Client: The antibody Fv I want to discuss lies across a strand-rich face of its target, a bacterial toxin of the HicA family. That face mixes oily side chains with many lysines, and a helix and a loop border it. Here are the two starting sequences, with residues numbered straight along each chain as shown.
Target: MEQDSRKIIAKLKRDGFELVKVKGSHHKFKKDGKVVIVPHPKKNLPIGTARSIAQQAGWLKKGEEE
Starting design: VH: QVQLVQSGAEVKKPGSSVKVSCKASGGSIKNLLISWVRQAPGQGLEWMGWIYLLIDSTNYAQKFQGRVIITADESSNTAYMELNSLKSEDTAVYYCAKLYADYDPDDGEAELTGLGIWGQGTMVTVSS VL: DIVLTQTPLSLPVSLGDQASISCRSSQSIDPNDGKSYLHWYLQKPGQSPKLLIYKFSKRYSGVPDRFSGSGSGTDFTLKISRVEAEDLGVYFCSQEREKPRFTFGAGTKLELK

Backbone model:
Amino acid sequence: MEQDSRKIIAKLKRDGFELVKVKGSHHKFKKDGKVVIVPHPKKNLPIGTARSIAQQAGWLKKGEEE
Amino acid sequence: QVQLVQSGAEVKKPGSSVKVSCKASGGSIKNLLISWVRQAPGQGLEWMGWIYLLIDSTNYAQKFQGRVIITADESSNTAYMELNSLKSEDTAVYYCAKLYADYDPDDGEAELTGLGIWGQGTMVTVSS
Amino acid sequence: DIVLTQTPLSLPVSLGDQASISCRSSQSIDPNDGKSYLHWYLQKPGQSPKLLIYKFSKRYSGVPDRFSGSGSGTDFTLKISRVEAEDLGVYFCSQEREKPRFTFGAGTKLELK
């Protein structure tokens, strides 16, 4: 599970997500109907936050979402 | 208040490169979303690319992909646009411009849209 | 790429006239789908462009209320209710529907008769 916010954002960009809004450290990315919010900069996001981001981005395989 | 000041005019030969600087004041370049836009003499505006140093993000217009390199240096508070393999068609005024952060005080979100602050422009002339 | 077509290309006016400039896009820039990113800039002679209107109808900071923007879908309009000398120059529409990319119209020159 990727937990470095810089690497997460790079992956979102490769997947076609667009940065649309900011609130403090929170960066909101959108692609079609998906919305992903990434706290940045954070070298080591809490694992629960990293999992939530991966889930919202559609990166989790079946059986990993829970 | 953010201001953007660009480097001076340049005259270049075909096949060479140019690197235009854009120095920010009133804010850290790291936190600014900087686009580069050019305007050929007597013509309209053409977007070239974007950098947001805080998230290490760059994007280039397809027309310039492979010829343009956009960078920023936090220590000098300066963004740069380098255009390689110059042709006479690259003769233009080159602008840096900051993306506007439209703040909503009700929810504390800022929508990132539009080019709110522009540098003064840098004339680049490409002639043999 | 989304193409923006401005009309007219030249708009001669007298001071105090009402002026209207059209921008038509090759694809929908519809406020109702959350992609309302149509902007207007003024470039005065010898100056950099300046943002006037963003998201088709919102005035940028310091822009007088004689400037208004409207439209939907593919058809957008900038209106100036009473032209002043400081309003002369070239007006560009711009779109940002597919962030971070911008495209621009060819411009409309607002000039004295």
What holds the two together at the outset?

Consultant: Mostly CDR-H2 and CDR-H3. In CDR-H2, VH Y52 stacks against the target's L19 and H27 and hydrogen-bonds to H27, while VH I55 touches the target's I9 and H40. In CDR-H3, the backbones of VH A110 and L112 pair with the target strand at V22 and V20, and VH E109 forms salt bridges with the target's K21 and K28. From CDR-L3, VL K99 reaches the target's E18 and V20. Both the structures and the changes in binding come from a structure prediction model's assessment of each variant's interface; none of it is measured.

Client: Take CDR-H3 first. What does the double mutant VH G108N with VH E111D do?

Consultant: Its predicted affinity is lower, so the starting design remains the incumbent. VH E111 lies along the target's K21, and VH G108 only grazes the target's V22 and K23. In the mutant, neither N108 nor D111 is placed with confidence. Aspartate keeps the negative charge but is shorter, so it may reach the lysine less well. The two substitutions came together, though, and the loss can't be assigned to either.

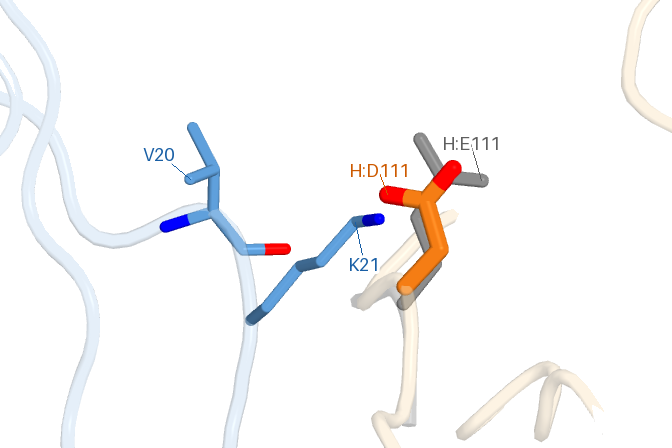
Close-up of VH E111D with the old side chain in gray, the new one in orange and the target's V20 and K21 in blue. In every panel, a dashed line is a polar contact in that particular model; only those that persist from model to model count as bonds in the text.

Client: And VL P100F, in CDR-L3?

Consultant: This mutant ranks far higher and becomes the incumbent. VL P100 has no lasting contact with the target, whereas F100 lies against the target's L19, V22 and the carbon chain of K21. The likely reason is that a large aromatic ring adds oily surface where the target has oily side chains to meet it. The whole pose also shifts: VH I55 gains the target's L19 and a backbone hydrogen bond to K13, and VH D56 takes over the backbone bond to K13 that VH T58 gives up. VH I55 leaves the target's H40, and VH E109 leaves K21. The gain therefore belongs to the new pose as well as to the ring.

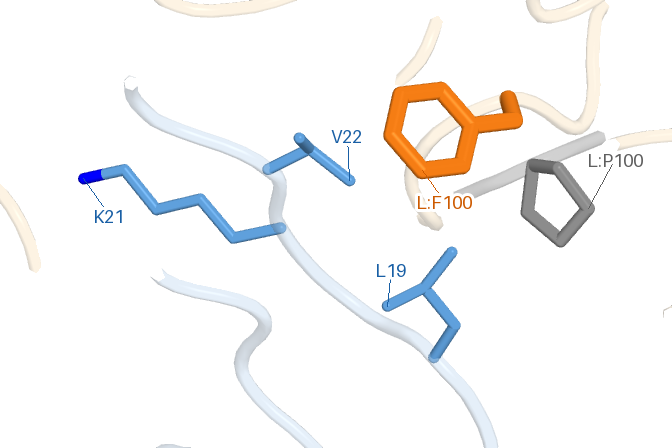
Close-up of VL P100F, with the old binder laid onto the new pose, beside the target's L19, K21 and V22.

Client: With F100 in place, what about VH Y52E in CDR-H2?

Consultant: It is predicted to bind much worse, and the incumbent stays. VH Y52 rests on the target's L19 and H27 and hydrogen-bonds to H27. The model can't settle on a position for E52, and those contacts go. Glutamate has no ring, and its charge is probably a poor match for an oily neighbor such as L19.

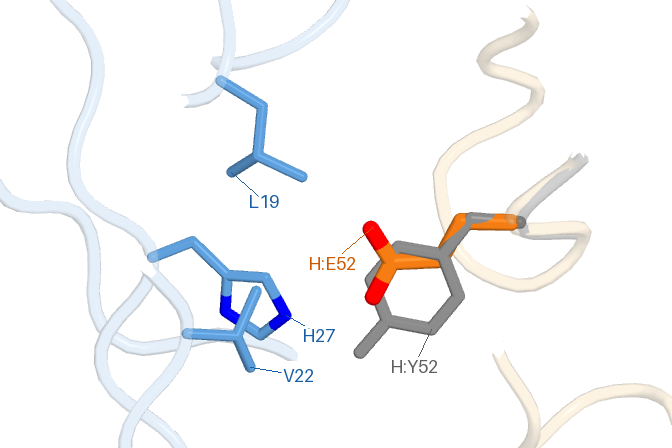
Close-up of VH Y52E, laid onto the earlier design's pose, with the target's L19, V22 and H27.

Client: VH D107E in CDR-H3 keeps the charge and adds length. How does that mutant fare?

Consultant: The modelled interface deteriorates, so D107 is kept. VH D107 forms a salt bridge with the target's K23. E107 keeps that bridge and also lies along the lysine, yet VH D104 loses both its salt bridge and its packing with K23, and VH E111 loses its packing there too. The longer acid seems to crowd its neighbors away from a lysine they had been sharing.

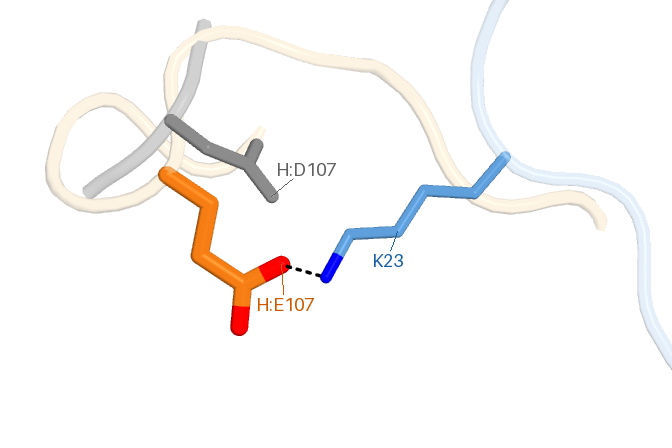
Close-up of VH D107E and the target's K23.

Client: Back in CDR-H2, what happens with VH L54F?

Consultant: Predicted affinity drops sharply, and L54 stays in the incumbent. VH L54 packs on the target's H40 and bonds to it through its backbone. F54 keeps both contacts and adds the target's H27 and P41, so at its own position it touches more. Meanwhile VH Y52 loses its packing on H27, and VH D104 loses its packing on K23. The bulkier ring probably takes the space at H27 that the tyrosine was using.

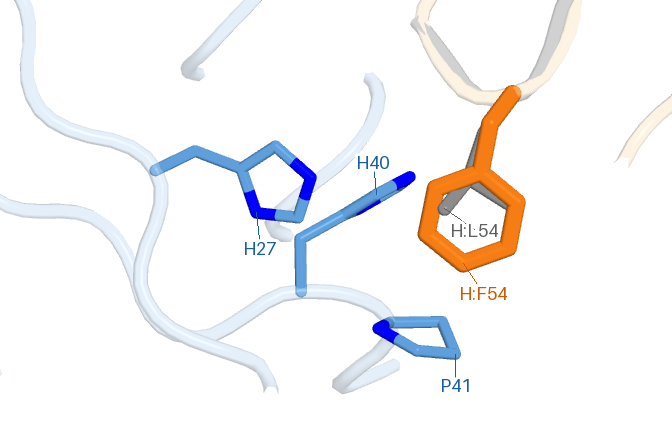
Close-up of VH L54F with the target's H27, H40 and P41.

Client: Next is VH S57T, a small substitution in the same loop.

Consultant: Predicted affinity is essentially unchanged, so the substitution isn't carried forward. VH S57 only brushes the target's K13, while T57 forms a hydrogen bond with it. The two side chains are close in size and both carry a hydroxyl, which fits so small an effect. The extra bond brings no visible benefit.

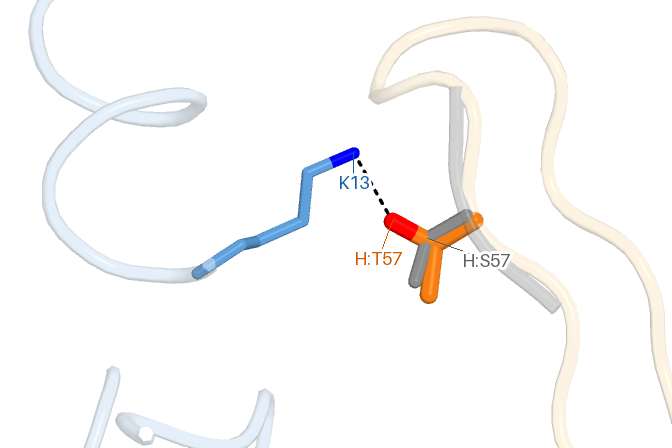
Close-up of VH S57T and the target's K13.

Client: What does VH G114A do, near the end of CDR-H3?

Consultant: This mutant is predicted to bind better, and it replaces the incumbent. Neither G114 nor A114 has a steady contact with the target, and no other contact is seen to change. Alanine generally makes a backbone less flexible than glycine does, which might steady the loop, but the contacts neither show this nor otherwise explain the gain.

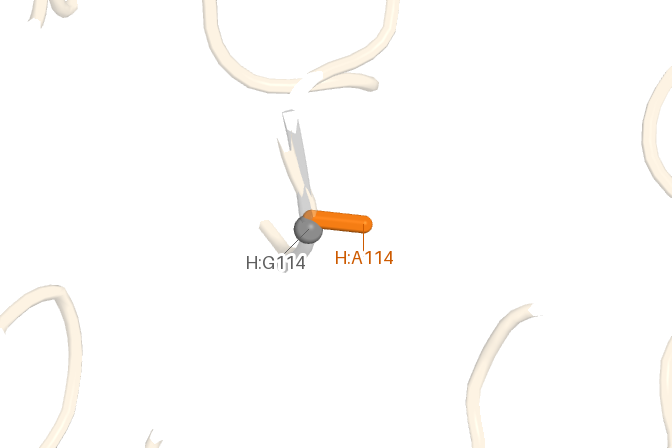
Close-up of VH G114A, with no target residue near enough to be drawn.

Client: With A114 and F100 both in the incumbent, consider VH I55P in CDR-H2.

Consultant: It ranks far lower, so I55 remains. VH I55 sits among the target's I9, L19 and F29, and its backbone bonds to K13. P55 keeps I9 and the backbone bond and picks up H27, but loses L19 and F29. Next to it, VH Y52 gives up both its packing and its hydrogen bond with H27, touching V22 instead, and VL K35 ends up near the target's K21, which has the same charge. Proline is oily too, but smaller than isoleucine, and probably fills the pocket less well.

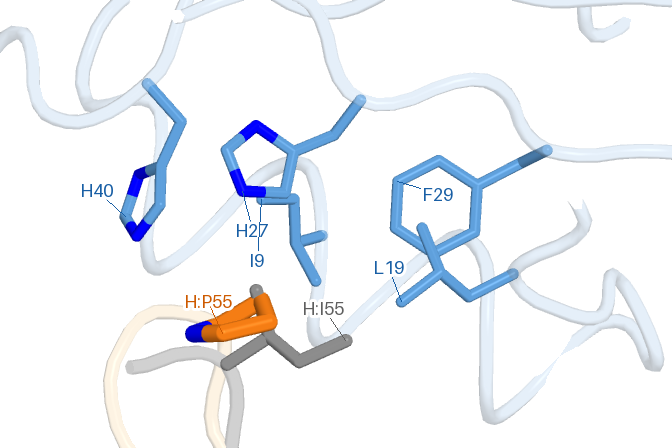
Close-up of VH I55P among the target's I9, L19, H27, F29 and H40.

Client: Then a double mutant, VH Y52G with VH A110D.

Consultant: Predicted affinity is much lower, and the incumbent holds. G52 has no side chain, so the tyrosine's contacts with the target's L19 and H27 disappear. D110 keeps the backbone-to-backbone pairing with the target's G24 that A110 had, and VH E111 gains a salt bridge with K21. The contacts point to the missing tyrosine as the likelier cause, but this pair alone can't prove it.

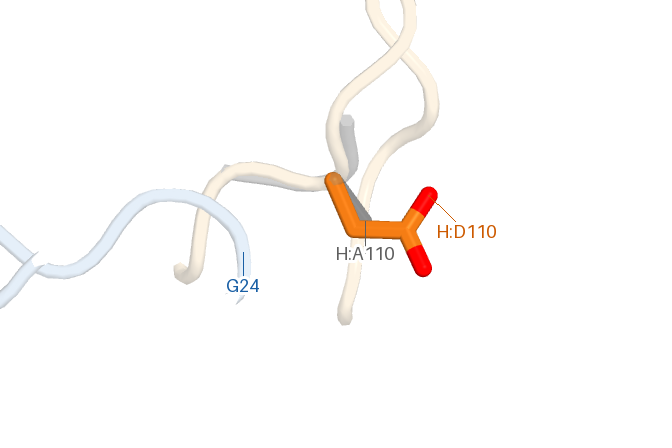
Close-up of VH A110D and the target's G24.

Client: How about VH D56E, which lengthens an acid in CDR-H2?

Consultant: There is no real change in the predictions, so D56 stays. The backbone of residue 56 bonds to the target's K13 in both versions. E56 adds a salt bridge with the target's R6, as its longer acidic side chain allows, but that brings no predicted gain.

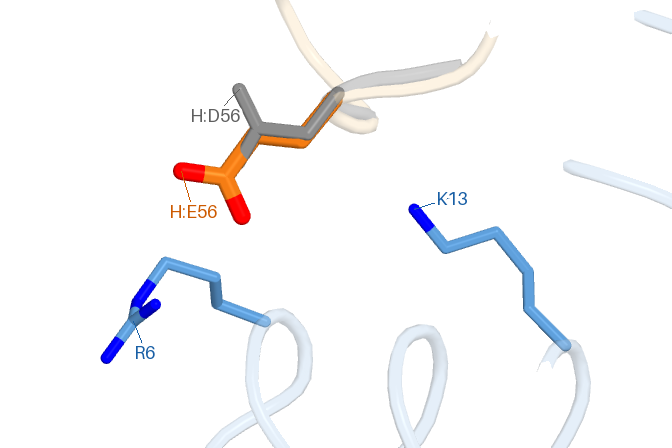
Close-up of VH D56E with the target's R6 and K13.

Client: Now VH I55E together with VL K35Q, the latter in CDR-L1.

Consultant: The modelled interface deteriorates badly, and neither substitution is kept. Neither new side chain is confidently placed. VH I55 loses its oily contacts with the target's I9, L19 and F29, along with its backbone bond to K13. VL K35 had been close to the target's K23, a like charge, so removing it might have been expected to help. A charged side chain at VH 55 suits those oily neighbors poorly, though the pairing leaves the separate effects unresolved.

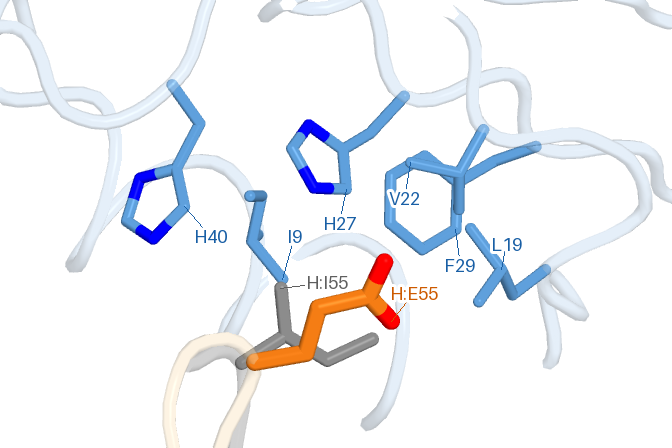
Close-up of VH I55E, laid onto the earlier design's pose, with the target's I9, L19, V22, H27, F29 and H40.

Client: And two larger aromatics in CDR-H3, VH D107W with VH L112Y?

Consultant: That mutant is predicted to bind far worse, so the incumbent is unchanged. W107 still lies against the target's K23 but, having no charge, can't keep the aspartate's salt bridge. Y112 keeps both the backbone pairing and the packing that L112 has with the target's V22. Elsewhere, VH D104 loses its packing on K23 and VH E111 its packing on K21. The lost charge pairing is a plausible cause, but the two substitutions weren't separated.

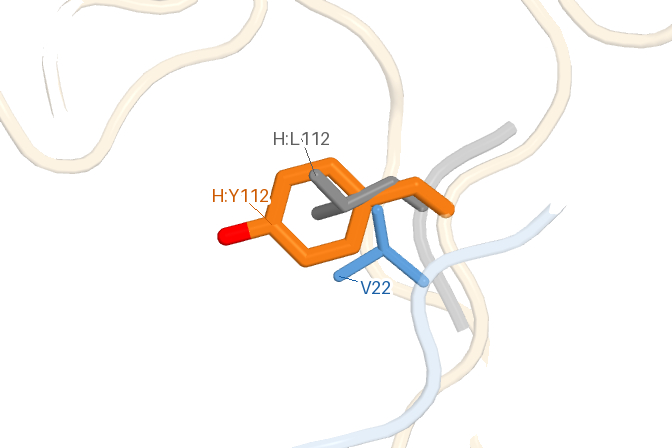
Close-up of VH L112Y and the target's V22.

Client: What of VH Y100H, also in CDR-H3?

Consultant: It ranks level with the incumbent and isn't adopted. Neither Y100 nor H100 has a steady contact with the target, so a flat result is no surprise.

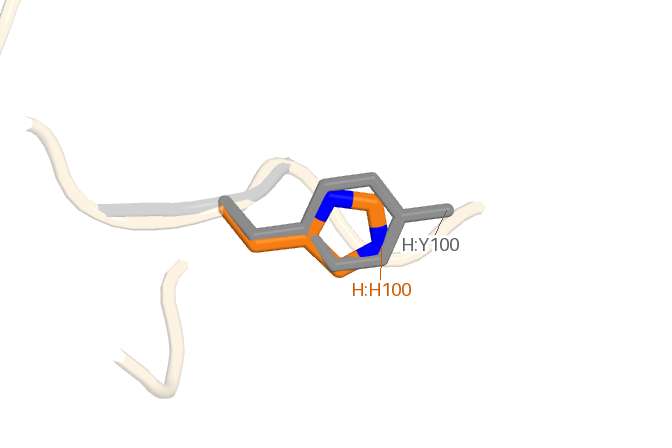
Close-up of VH Y100H, with no target residue near enough to be drawn.

Client: Return to position 55 with VH I55Y, made on its own.

Consultant: Predicted affinity falls steeply, and I55 is retained. The model finds no dependable position for Y55, and the isoleucine's contacts with the target's I9, L19, F29 and K13 are lost. Tyrosine is larger and carries a polar hydroxyl, so it probably doesn't fit the space that isoleucine fills.

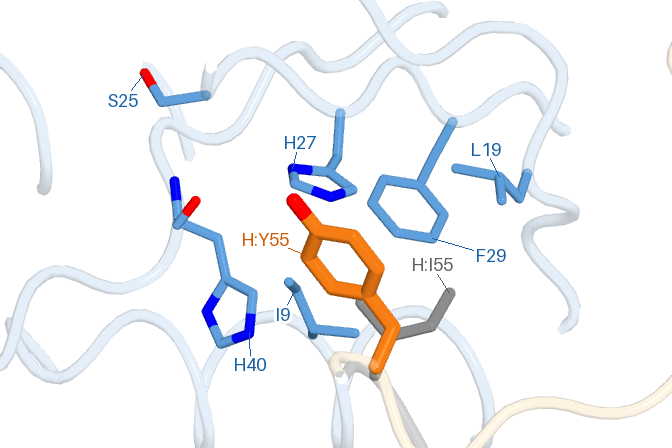
Close-up of VH I55Y, laid onto the earlier design's pose, with the target's I9, L19, S25, H27, F29 and H40.

Client: In CDR-L3, what does VL R97D with VL K99R do?

Consultant: The modelled interface improves, and both substitutions enter the incumbent. VL K99 packs on the target's V20. R99 does so too, and adds packing and a salt bridge with E18, a natural partner for a positive side chain. Residue 97 has no steady contact with the target in either form. Further off, VH Y52 gains V22 and VH S57 gains a hydrogen bond to K13, while VL F100 loses V22 and VL K35 comes near K30, another like charge. R99 has the visible new contacts, but a contribution from D97 can't be excluded.

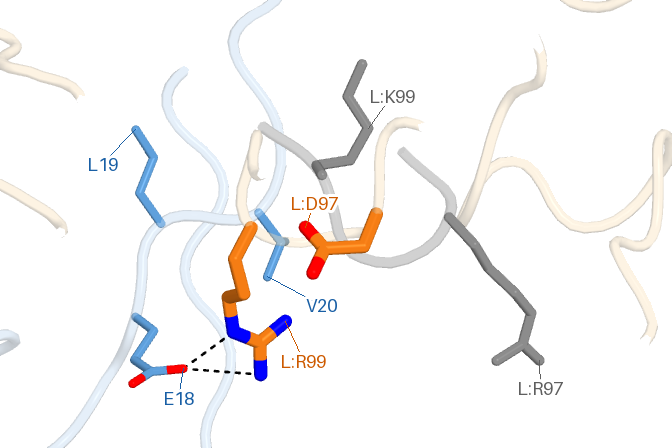
Close-up of VL K99R and VL R97D with the target's E18, L19 and V20.

Client: On this new background, what does VH D56E do?

Consultant: Predicted affinity again barely moves, and D56 stays. The backbone bond to the target's K13 is kept, and this time E56 forms no salt bridge with R6. On both backgrounds, the length of the acid seems to matter little here.

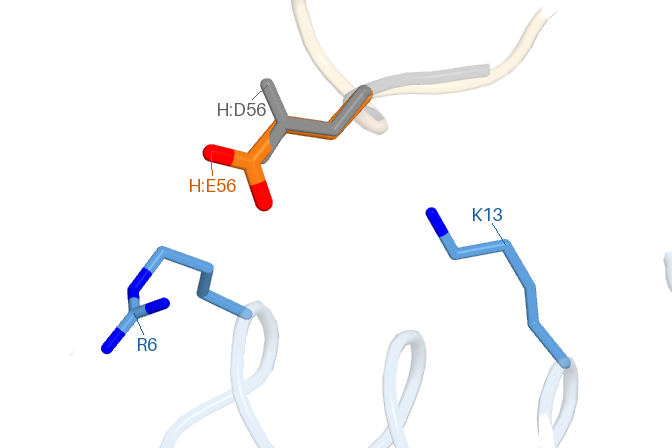
Close-up of VH D56E on the newer background, with the target's R6 and K13.

Client: Next, an acid in each chain: VH I55D with VL F100D.

Consultant: This double mutant ranks far lower, and the incumbent keeps both original residues. Neither aspartate is confidently placed. The contacts of VH I55 with the target's I9, L19, F29 and K13 are lost, as are those of VL F100 with L19, V20 and K21. Small charged side chains probably make poor substitutes for oily ones here, but the share of each loss is unknown.

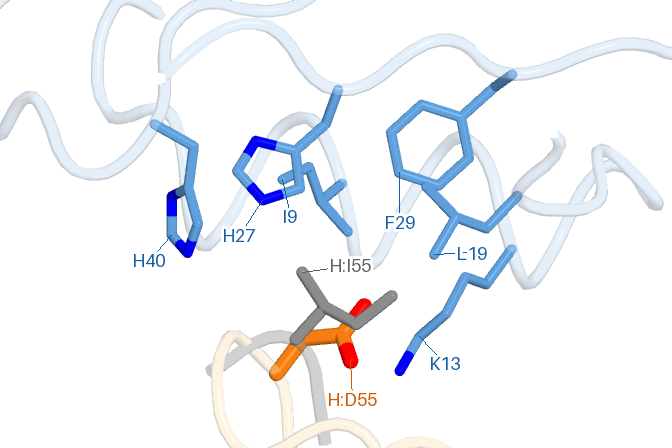
Close-up of VH I55D, laid onto the earlier design's pose, with the target's I9, K13, L19, H27, F29 and H40.

Client: And VL G34E, in CDR-L1?

Consultant: It is predicted to bind about as well as the incumbent, so G34 is kept. G34 scarcely meets the target's K21, whereas E34 forms a salt bridge with it, as opposite charges would. VH D104 loses its packing on K23 at the same time, which may offset the new bridge.

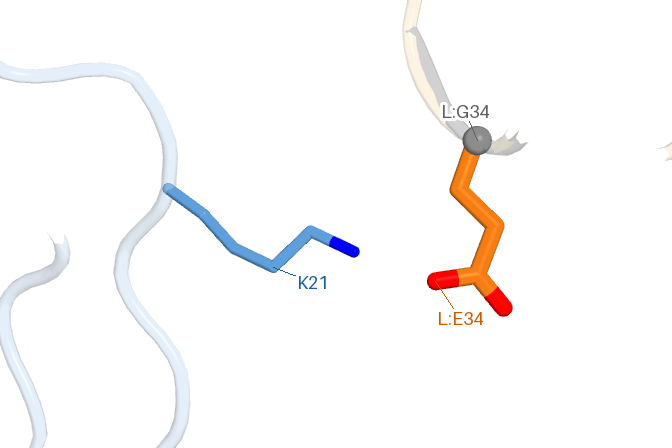
Close-up of VL G34E and the target's K21.

Client: Which design stands as the best overall, then?

Consultant: The one carrying VH G114A with VL R97D, K99R and P100F. It ranks far higher than the starting design, and its predicted interface is a confident one, though whether it binds in reality is unknown.
Best design: VH: QVQLVQSGAEVKKPGSSVKVSCKASGGSIKNLLISWVRQAPGQGLEWMGWIYLLIDSTNYAQKFQGRVIITADESSNTAYMELNSLKSEDTAVYYCAKLYADYDPDDGEAELTALGIWGQGTMVTVSS VL: DIVLTQTPLSLPVSLGDQASISCRSSQSIDPNDGKSYLHWYLQKPGQSPKLLIYKFSKRYSGVPDRFSGSGSGTDFTLKISRVEAEDLGVYFCSQEDERFRFTFGAGTKLELK

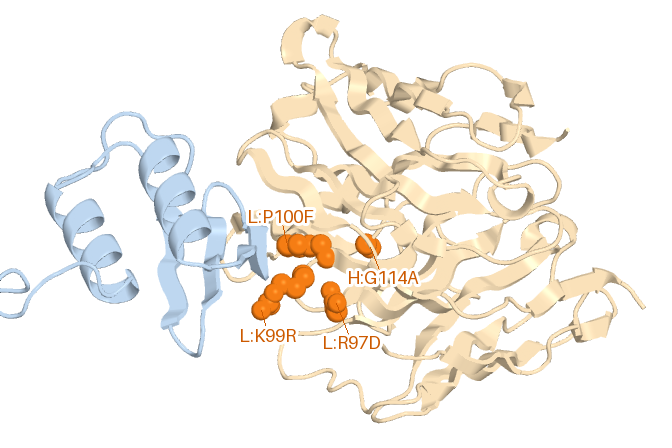
The whole final complex, with the target in pale blue, the binder in pale orange and the side chains that differ from the start as orange spheres.

Client: What does this target want from a binder?

Consultant: The predictions favor oily and aromatic side chains at the center, with charges matched around them. VH 55 wants isoleucine, set among the target's I9, L19 and F29: proline and tyrosine each cost a great deal alone, and the two acids did so in pairs. VH 52 wants tyrosine against L19 and H27, since glutamate alone was very costly and glycine was too, alongside another change. VH 54 favors leucine, as phenylalanine gained contacts but disturbed its neighbors. VL 100 favors phenylalanine over proline by a wide margin.

Around that core, the target's lysines call for acids of a suitable length. At VH 107, aspartate is favored over glutamate for pairing with K23, and tryptophan fared badly in a pair. At VL 99, arginine looks well suited to E18, though it was tested only with R97D. VH G114A helps for reasons the contacts don't show.

What to avoid is charge in the oily pocket, bulk that pushes neighbors aside, and the assumption that every added bond pays. S57T and D56E in VH and G34E in VL each gained a polar contact on at least one background, with no predicted benefit.